The starting design is a 69-residue minibinder that lays two helices against an ankyrin repeat domain-containing protein from Corynebacterium.

Target sequence: MASPTYTAKKGTYEEFLEVFDPEVNDPTDMLLNGLTNKDPETRAAICNDMLDRGADASRVEYGQNALTVLLGRHRHLGSGDAALAQRLVDGGADVNYRERRGSLVLQLAIEIRVDDDEQRRPLYQALFGAEELDLDLPSNAHEPVMSIGEWLRMNADDRPEKLYVLDEFLKAKGY

Starting binder sequence: RTVDDLDEDELFQLADILYMQGIIPEETLKPLFWGLEFIDIDITRAEIKAIYEKYKDKYEAEFNKVIDQ

Structure prediction before any mutation:
């Protein structure tokens, strides 16, 4: 029988529930493992359940927070990922977090693939709606040529057909 | 076959066996699992292989569930 740590990452929600014990297993650990599950429906089910059980959305481990795990592990945006991001922000995940490879949350958010930028609108709502969002942070920690707000503006201008909703959110913030 | 022949799912299964058998603690398991999604899979394989090689003779029966069959 596989561990809850393994099944959160590689199993189905049913397989995870068969081995998960809330009296033994830390729901925050299972949240972070579940965010790496490649099946978008399974990761949504596990992660929402762990948040319902009081998982700490503000946890930072191994140079990542919950938002950078969610947005940095998957090639395509899953149908439940924006709702998860909103719950993570509401639970205290740092929208300004720079993960260990140097990417900010919003950089990961626009690099993840969608079919149409409108699909990213609820994700933009979750991230740009956070009061603590700081668009003046350097886009590159090592060579701070431009801020993240300027970097996003440059990307929206360079790819207007692909980032037309980002353009809307940037204008609302004065970028 | 060896650890080098394992695909990604088999490699994760080996890491889980290491944990479930008490060979590595949870704090060792978590960064291995996190690393496989961010770090080059060859680097993560090397880390798991080093742990396997250190303990392979002591827990041969457990490891053969993945490695030698």
């Amino acid at each position: 029988m596989a561990s809850p740590t393994y099944t959160a990452k590689k199993g189905t929600y049913e397989e995870f529930l068969e081995v998960f014990d809330p009296e033994v297993n830390d729901p925050t650990d299972m949240l972070l493992n579940g965010l790496t599950n490649k099946d978008p429906e399974t990761r949504a089910a596990i992660c929402n359940d762990m948040l319902d059980r009081g998982a700490d959305a503000s946890r930072v481990e191994y140079g990542q927070n919950a938002l950078t795990v969610l947005l940095g592990r998957h090639r395509h945006l899953g149908s439940g990922d924006a709702a998860l991001a909103q719950r993570l922000v509401d639970g205290g995940a740092d929208v300004n977090y720079r993960e260990r490879r140097g990417s900010l949350v919003l950089q990961l958010a626009i690099e993840i693939r969608v079919d149409d930028d409108e699909q990213r609108r609820p994700l933009y709502q979750a991230l740009f709606g956070a009061e603590e969002l700081d668009l003046d942070l350097p886009s590159n920690a090592h060579e701070p040529v431009m801020s993240i707000g300027e970097w996003l503006r440059m990307n929206a201008d360079d790819r207007p057909e692909k980032l037309y909703v980002l353009d809307e959110f940037l204008k609302a913030k004065g970028y | 076959r060896t650890v080098d022949d394992l695909d990604e799912d088999e490699l994760f299964q080996l890491a889980d066996i290491l944990y479930m058998q008490g060979i590595i603690p949870e704090e060792t398991l978590k960064p291995l699992f996190w690393g496989l999604e961010f770090i080059d899979i060859d680097i993560t394989r090397a880390e798991i292989k080093a742990i396997y090689e250190k303990y392979k003779d002591k827990y041969e029966a457990e490891f053969n569930k993945v490695i030698d069959q």

The binder's first helix lies along the target's N-terminal region, with Asp16 hydrogen bonding to target Ser3 and Phe12 resting against target Lys9 and Lys10. The second helix presents Phe33, Trp34 and Phe38 to a surface running from target Thr5 and Tyr6 through Leu32, Tyr62 and Val69 to Arg101. All structures and outcomes here are computed predictions, untested by experiment.

Each design is made from, and compared with, the best so far, called the reference. Swaps are always in the binder.

## Design 1: Lys30Tyr and Glu37Ser

In the second helix, Lys30 forms salt bridges with target Asp29 and Glu61, touches Tyr62 and lies near the like-charged Arg59. Binder Glu37 rests against target Arg73. If the binder receives both swaps, it is predicted to bind about as strongly as before, so the reference stays.

Tyr30 lies against target Asp29, Asn33 and Glu61, while Ser37 hydrogen bonds to target Lys9 and, through backbone, to Arg73. Binder Glu8 and Asp9 gain salt bridges to target Arg73 and Lys38, respectively. These gains may offset the lost lysine pairings.

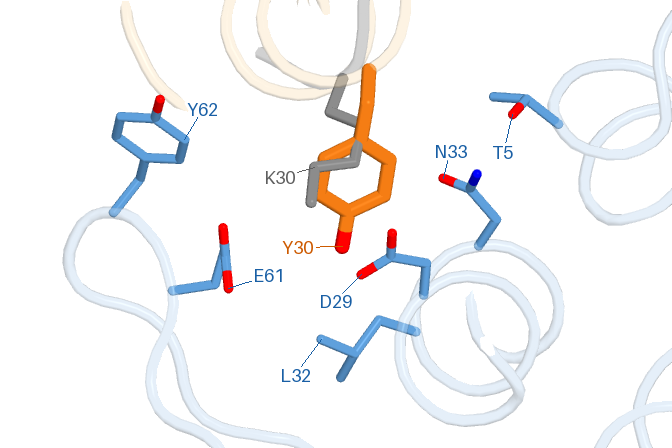
Lys30Tyr near target Asp29, Asn33, Glu61 and Tyr62, with the old side chain gray, the new one orange and target residues blue. Only one of the repeated predictions is pictured each time, with dashes for its possible hydrogen bonds; some don't hold up in repeat predictions, and the text doesn't count them.

## Design 2: Phe12Thr and Leu29Thr

Phe12, in the first helix, covers target Lys9 and Lys10; Leu29, in the second, touches target Thr5. Compared with the reference, these swaps produce looser predicted binding.

No reliable binding pose emerges. Threonine is smaller and more polar than either original residue, and favors helices less, so either swap could be responsible.

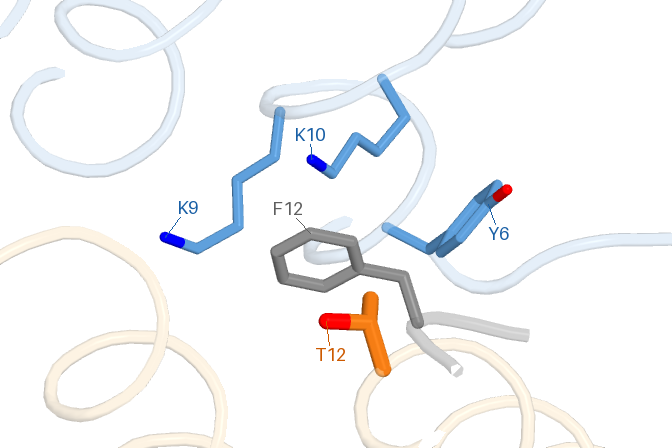
Phe12Thr beside target Tyr6, Lys9 and Lys10.

## Design 3: Tyr19Gln

Tyr19 lies in the first helix, against target Ser3. Predicted affinity following its swap to glutamine turns out lower.

The binder's placement becomes uncertain. A flexible amide may be a poor substitute for the broad ring that covers this end of the target.

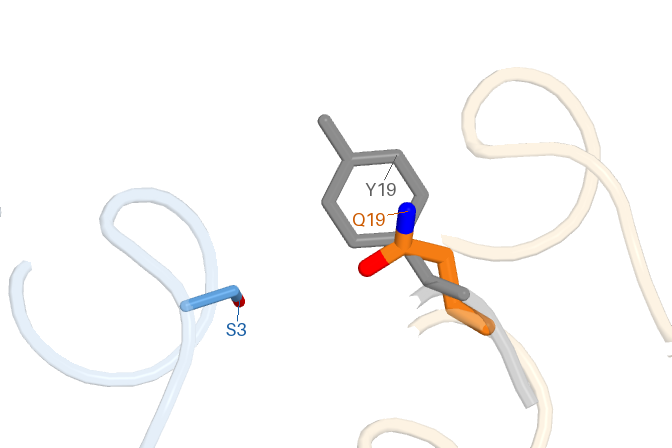
Tyr19Gln next to target Ser3.

## Design 4: Phe12Asp

This swap puts a negative charge where Phe12 meets target Lys9 and Lys10. With Phe12Asp, predicted binding comes out weaker than for the reference.

There is no dependable pose to inspect. Although aspartate might seem a natural partner for lysines, their long hydrocarbon stems probably gain more from contact with a ring.

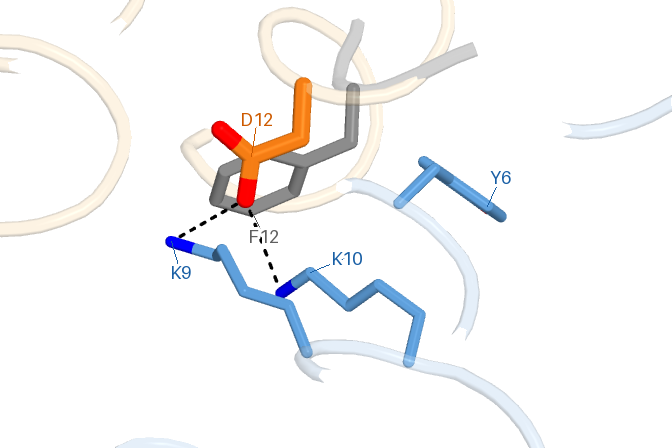
Phe12Asp with target Tyr6, Lys9 and Lys10.

## Design 5: Asp16Lys and Lys30Val

Asp16 hydrogen bonds to both the side chain and backbone of target Ser3 and touches Tyr6. Binder Lys30 pairs with target Asp29 and Glu61. The doubly swapped design behaves as a severely compromised binder in the prediction.

It finds no convincing pose. Lysine cannot accept hydrogen bonds as aspartate does, and valine cannot form salt bridges. Design 1 tolerates losing Lys30, which casts suspicion on Asp16Lys without isolating it.

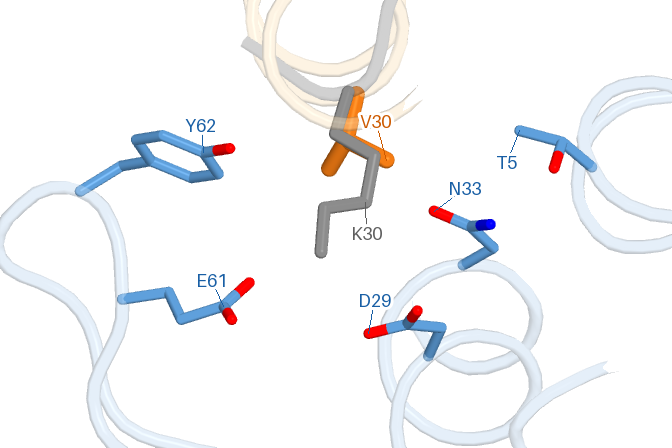
Lys30Val, laid onto the earlier design's pose, near target Asp29, Asn33, Glu61 and Tyr62.

## Design 6: Glu26His and Glu37Met

In the second helix, Glu26 sits close to the like-charged target Asp29, and Glu37 leans on target Arg73. Given both swaps, the binder is expected to bind far more strongly. This design becomes the reference.

His26 hydrogen bonds to target Thr5 and rests on Asp29, while Met37 spreads across target Lys9, Thr36 and Arg73. Binder Glu8 gains a salt bridge to target Arg73, and Phe38 trades target Arg101 for Val69. Relief of charge repulsion and added nonpolar contact are both plausible causes, and their shares cannot be separated.

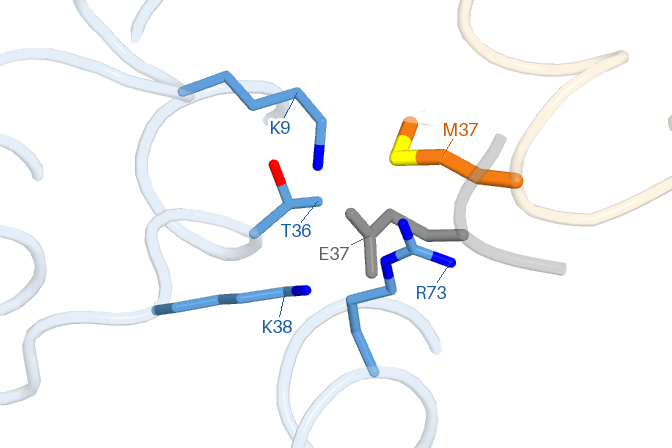
Glu37Met among target Lys9, Thr36, Lys38 and Arg73.

## Design 7: His26Glu and Lys30Asn

His26 contacts target Thr5 and Asp29, and Lys30 bridges to target Asp29 and Glu61. Restoring the glutamate and introducing asparagine produces much looser modelled binding than the reference shows.

Glu26 hydrogen bonds to target Thr5 and Asn25, and Asn30 to target Asn33, but the lysine's salt bridges are gone. Adding a negative charge while removing a positive one probably suits this acidic patch poorly.

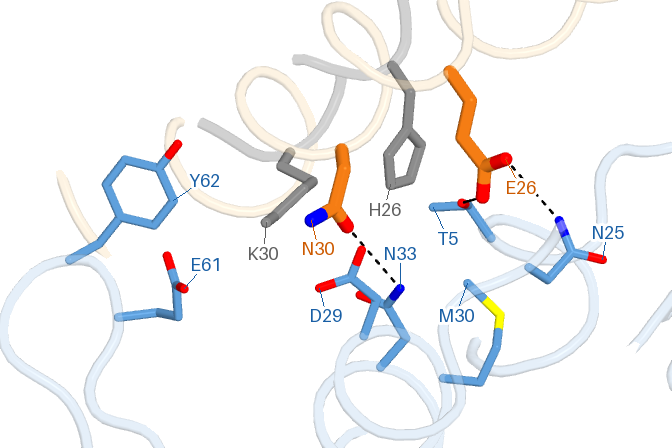
Lys30Asn and His26Glu near target Thr5, Asn25, Asp29, Asn33 and Glu61.

## Design 8: Phe12Ala and His26Tyr

In the current reference, Phe12 lies against target Tyr6 and Lys9, and His26 against target Thr5 and Asp29. Computed affinity following the two swaps turns out far lower.

No pose is trustworthy. Alanine removes the ring at position 12, echoing Designs 2 and 4, though the bulkier tyrosine may also fit poorly at position 26.

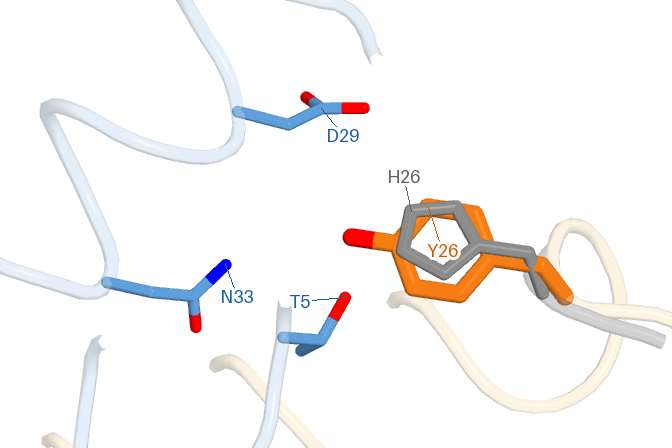
His26Tyr beside target Thr5, Asp29 and Asn33.

## Design 9: Asp16Trp

Asp16 again holds target Ser3 by hydrogen bonds and touches Tyr6. With tryptophan in its place, predicted binding comes out much weaker than for the reference.

The binder has no well-defined placement. Like lysine in Design 5, tryptophan is larger and cannot reproduce the carboxylate's bonds, suggesting that this site needs a compact hydrogen-bond acceptor.

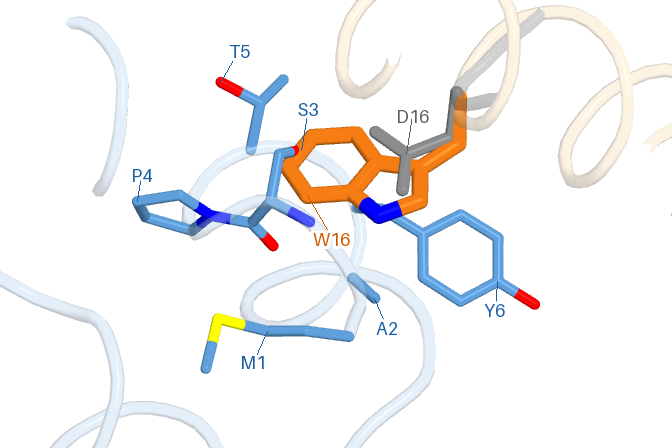
Asp16Trp, laid onto the earlier design's pose, against target residues Met1 through Tyr6.

## Design 10: Gln13His and Met37Arg

Gln13, in the first helix, touches target Tyr6, while Met37 spans target Lys9, Thr36 and Arg73. The design carrying both swaps is predicted to behave as a much poorer binder.

A credible pose is lacking. Arginine would bring positive charge between two positive target residues, a likely penalty, but the histidine's part is unknown.

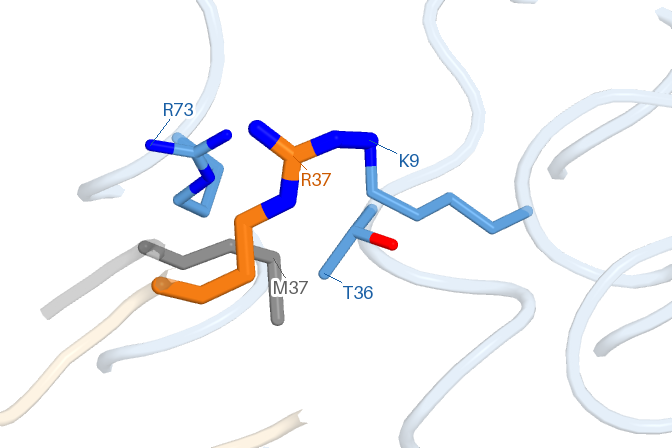
Met37Arg with target Lys9, Thr36 and Arg73.

## Design 11: Phe38Asn

Phe38, in the second helix, nestles against target Gln64, Val69 and Arg73. If it becomes asparagine, the binder is predicted to bind far less strongly.

Asn38 hydrogen bonds to target Gln64, Arg73 and the backbone of Tyr62, and touches Arg100. It no longer reaches target Val69, and binder Glu8 loses its salt bridge. Polar groups must shed water to bond with each other, so the new bonds probably repay little of the lost aromatic packing.

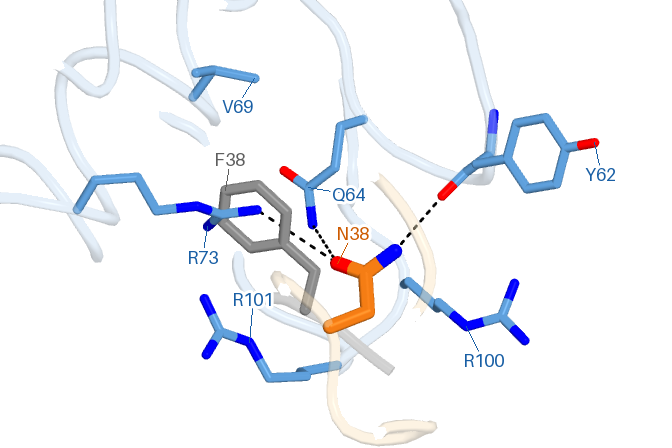
Phe38Asn among target Tyr62, Gln64, Val69, Arg73 and Arg100.

## Design 12: Pro31Arg

Pro31 sits within the second helix and touches target Tyr62. Compared with the reference, Pro31Arg produces tighter predicted binding, and it is carried into the new reference.

Arg31 keeps the contact with target Tyr62. Binder Glu27 gains a hydrogen bond to that tyrosine, although it also approaches the like-charged target Glu61. The contacts explain the gain only partly; replacing proline, which lacks a backbone NH, may also steady the helix.

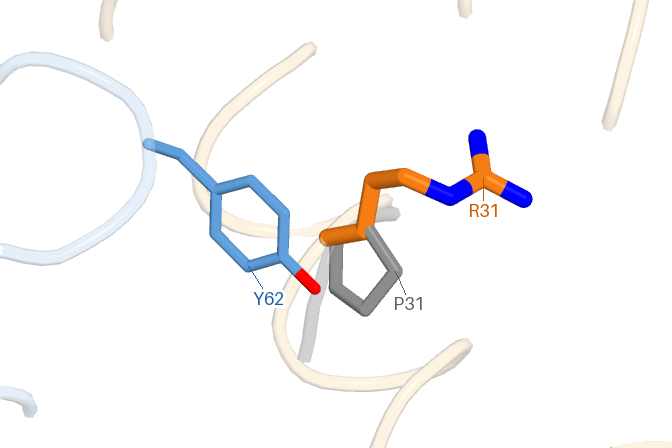
Pro31Arg against target Tyr62.

## Design 13: Met37Lys

Met37 offers an uncharged chain to target Lys9, Thr36 and Arg73. Predicted affinity following its swap to lysine turns out far lower.

Lys37 still touches target Thr36 and Arg73, but its charge lies close to those of Lys9 and Arg73. Binder Trp34 also loses its contact with target Asn33 and its hydrogen bond to the Glu61 backbone. Since lysine and methionine are similar in size, repulsion is the likely cause, consistent with Design 10.

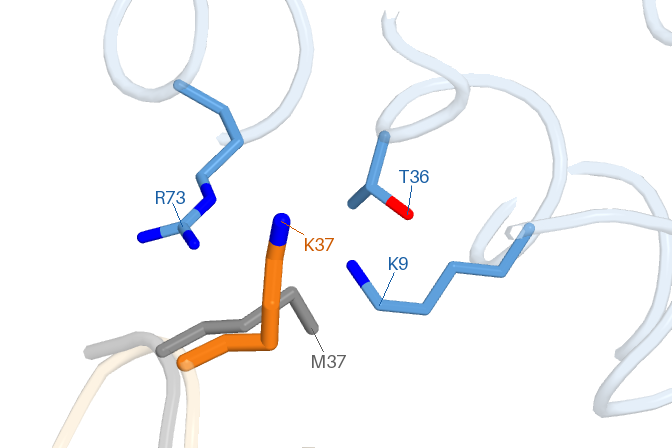
Met37Lys near target Lys9, Thr36 and Arg73.

## Design 14: Glu8Tyr

Glu8, in the first helix, forms a salt bridge with target Arg73. With Glu8Tyr, computed binding comes out about equal to that of the reference, which is retained.

Tyr8 hydrogen bonds to the same arginine. Binder Phe12 regains target Lys10, while Trp34 loses target Val69. A neutral polar partner for the arginine appears to serve about as well as a charged one.

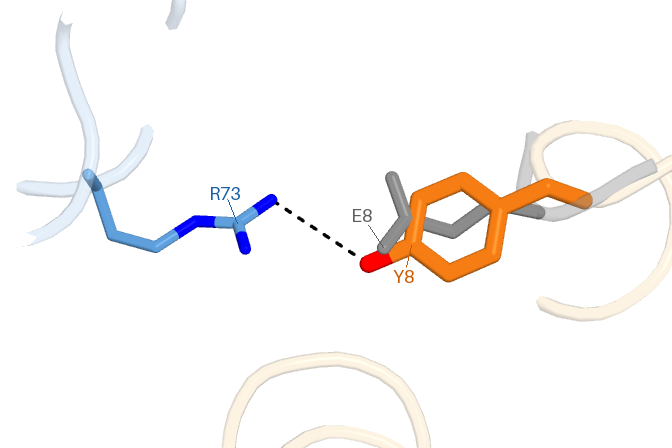
Glu8Tyr beside target Arg73.

## Design 15: Phe12Tyr and Phe33Gln

Phe12 and Phe33 meet target Tyr6 and Lys9 from different helices, and Phe33 also covers target Thr5. With both swapped, the design behaves as a greatly weakened binder in the prediction.

Tyr12 preserves the ring's contacts and hydrogen bonds to target Asn33, whereas Gln33 only grazes target Thr5 and Asn33. Binder Asp16, His26 and Leu29 each lose some packing. The missing ring at position 33 is the likelier cause.

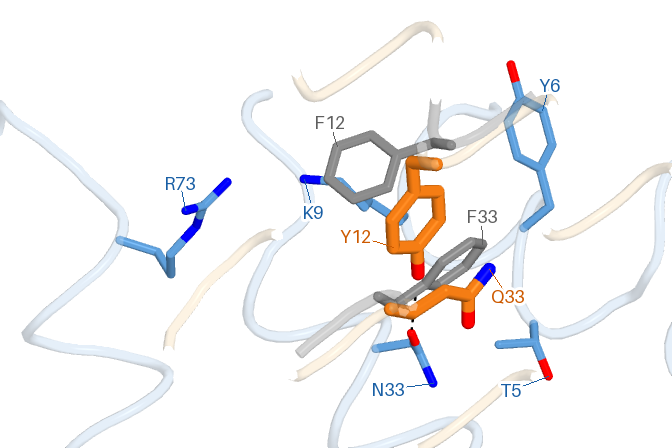
Phe12Tyr and Phe33Gln around target Thr5, Tyr6, Lys9, Asn33 and Arg73.

## Design 16: Phe12Tyr

Here only Phe12, lying on target Tyr6 and Lys9, changes. If the binder takes this swap alone, it is expected to bind about as strongly as the reference, which stays.

Tyr12 keeps both contacts and hydrogen bonds to target Arg73, while binder Trp34 loses target Gln64 and Val69. The ring seems to matter more than the hydroxyl, and the comparison points to Phe33Gln as the source of Design 15's loss.

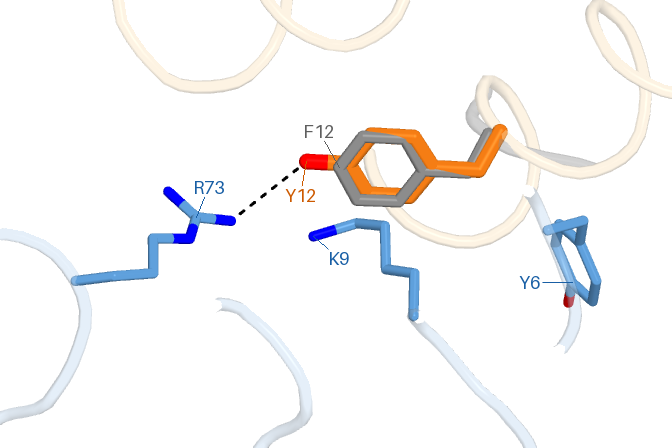
Phe12Tyr with target Tyr6, Lys9 and Arg73.

## What the target wants

The best design overall is Design 12, carrying Glu26His, Pro31Arg and Glu37Met. Its interface is modelled with confidence, and its predicted binding is far stronger than the starting design's.

Final binder sequence: RTVDDLDEDELFQLADILYMQGIIPHETLKRLFWGLMFIDIDITRAEIKAIYEKYKDKYEAEFNKVIDQ

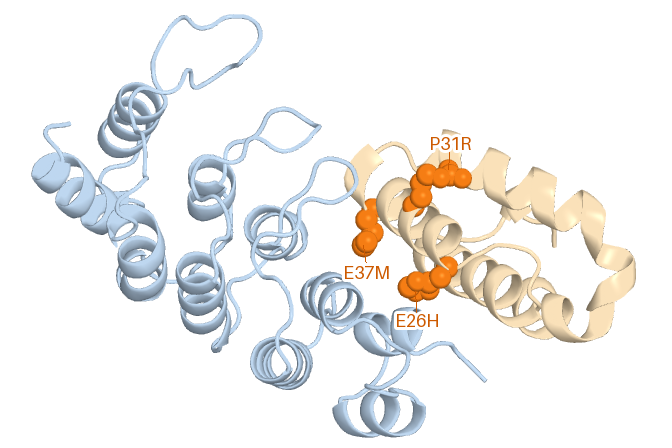
The final complex, with the target pale blue, the binder pale orange and side chains that differ from the start as orange spheres.

The predictions favor aromatic rings at binder positions 12, 33 and 38: phenylalanine or tyrosine at 12 and phenylalanine at 33 over target Tyr6 and Lys9, and phenylalanine at 38 against target Val69. Smaller polar replacements fare poorly, even when they add hydrogen bonds. Binder Trp34 makes broad contact around target Leu32 and Tyr62, but is never varied. At target Ser3, the predictions favor keeping binder Asp16 for its hydrogen bonds, with Tyr19 alongside.

They also favor uncharged methionine at binder position 37, between target Lys9 and Arg73, together with histidine at 26, beside target Asp29. Arginine is preferred to proline at binder position 31. Lys30 complements the target's acidic patch, though one design does as well without it, and position 8 accepts glutamate or tyrosine. The changes to avoid, on these predictions, are positive charge at binder position 37, a net shift toward negative charge at 26 and 30, bulky replacements for Asp16, and loss of the rings at 12, 19, 33 and 38.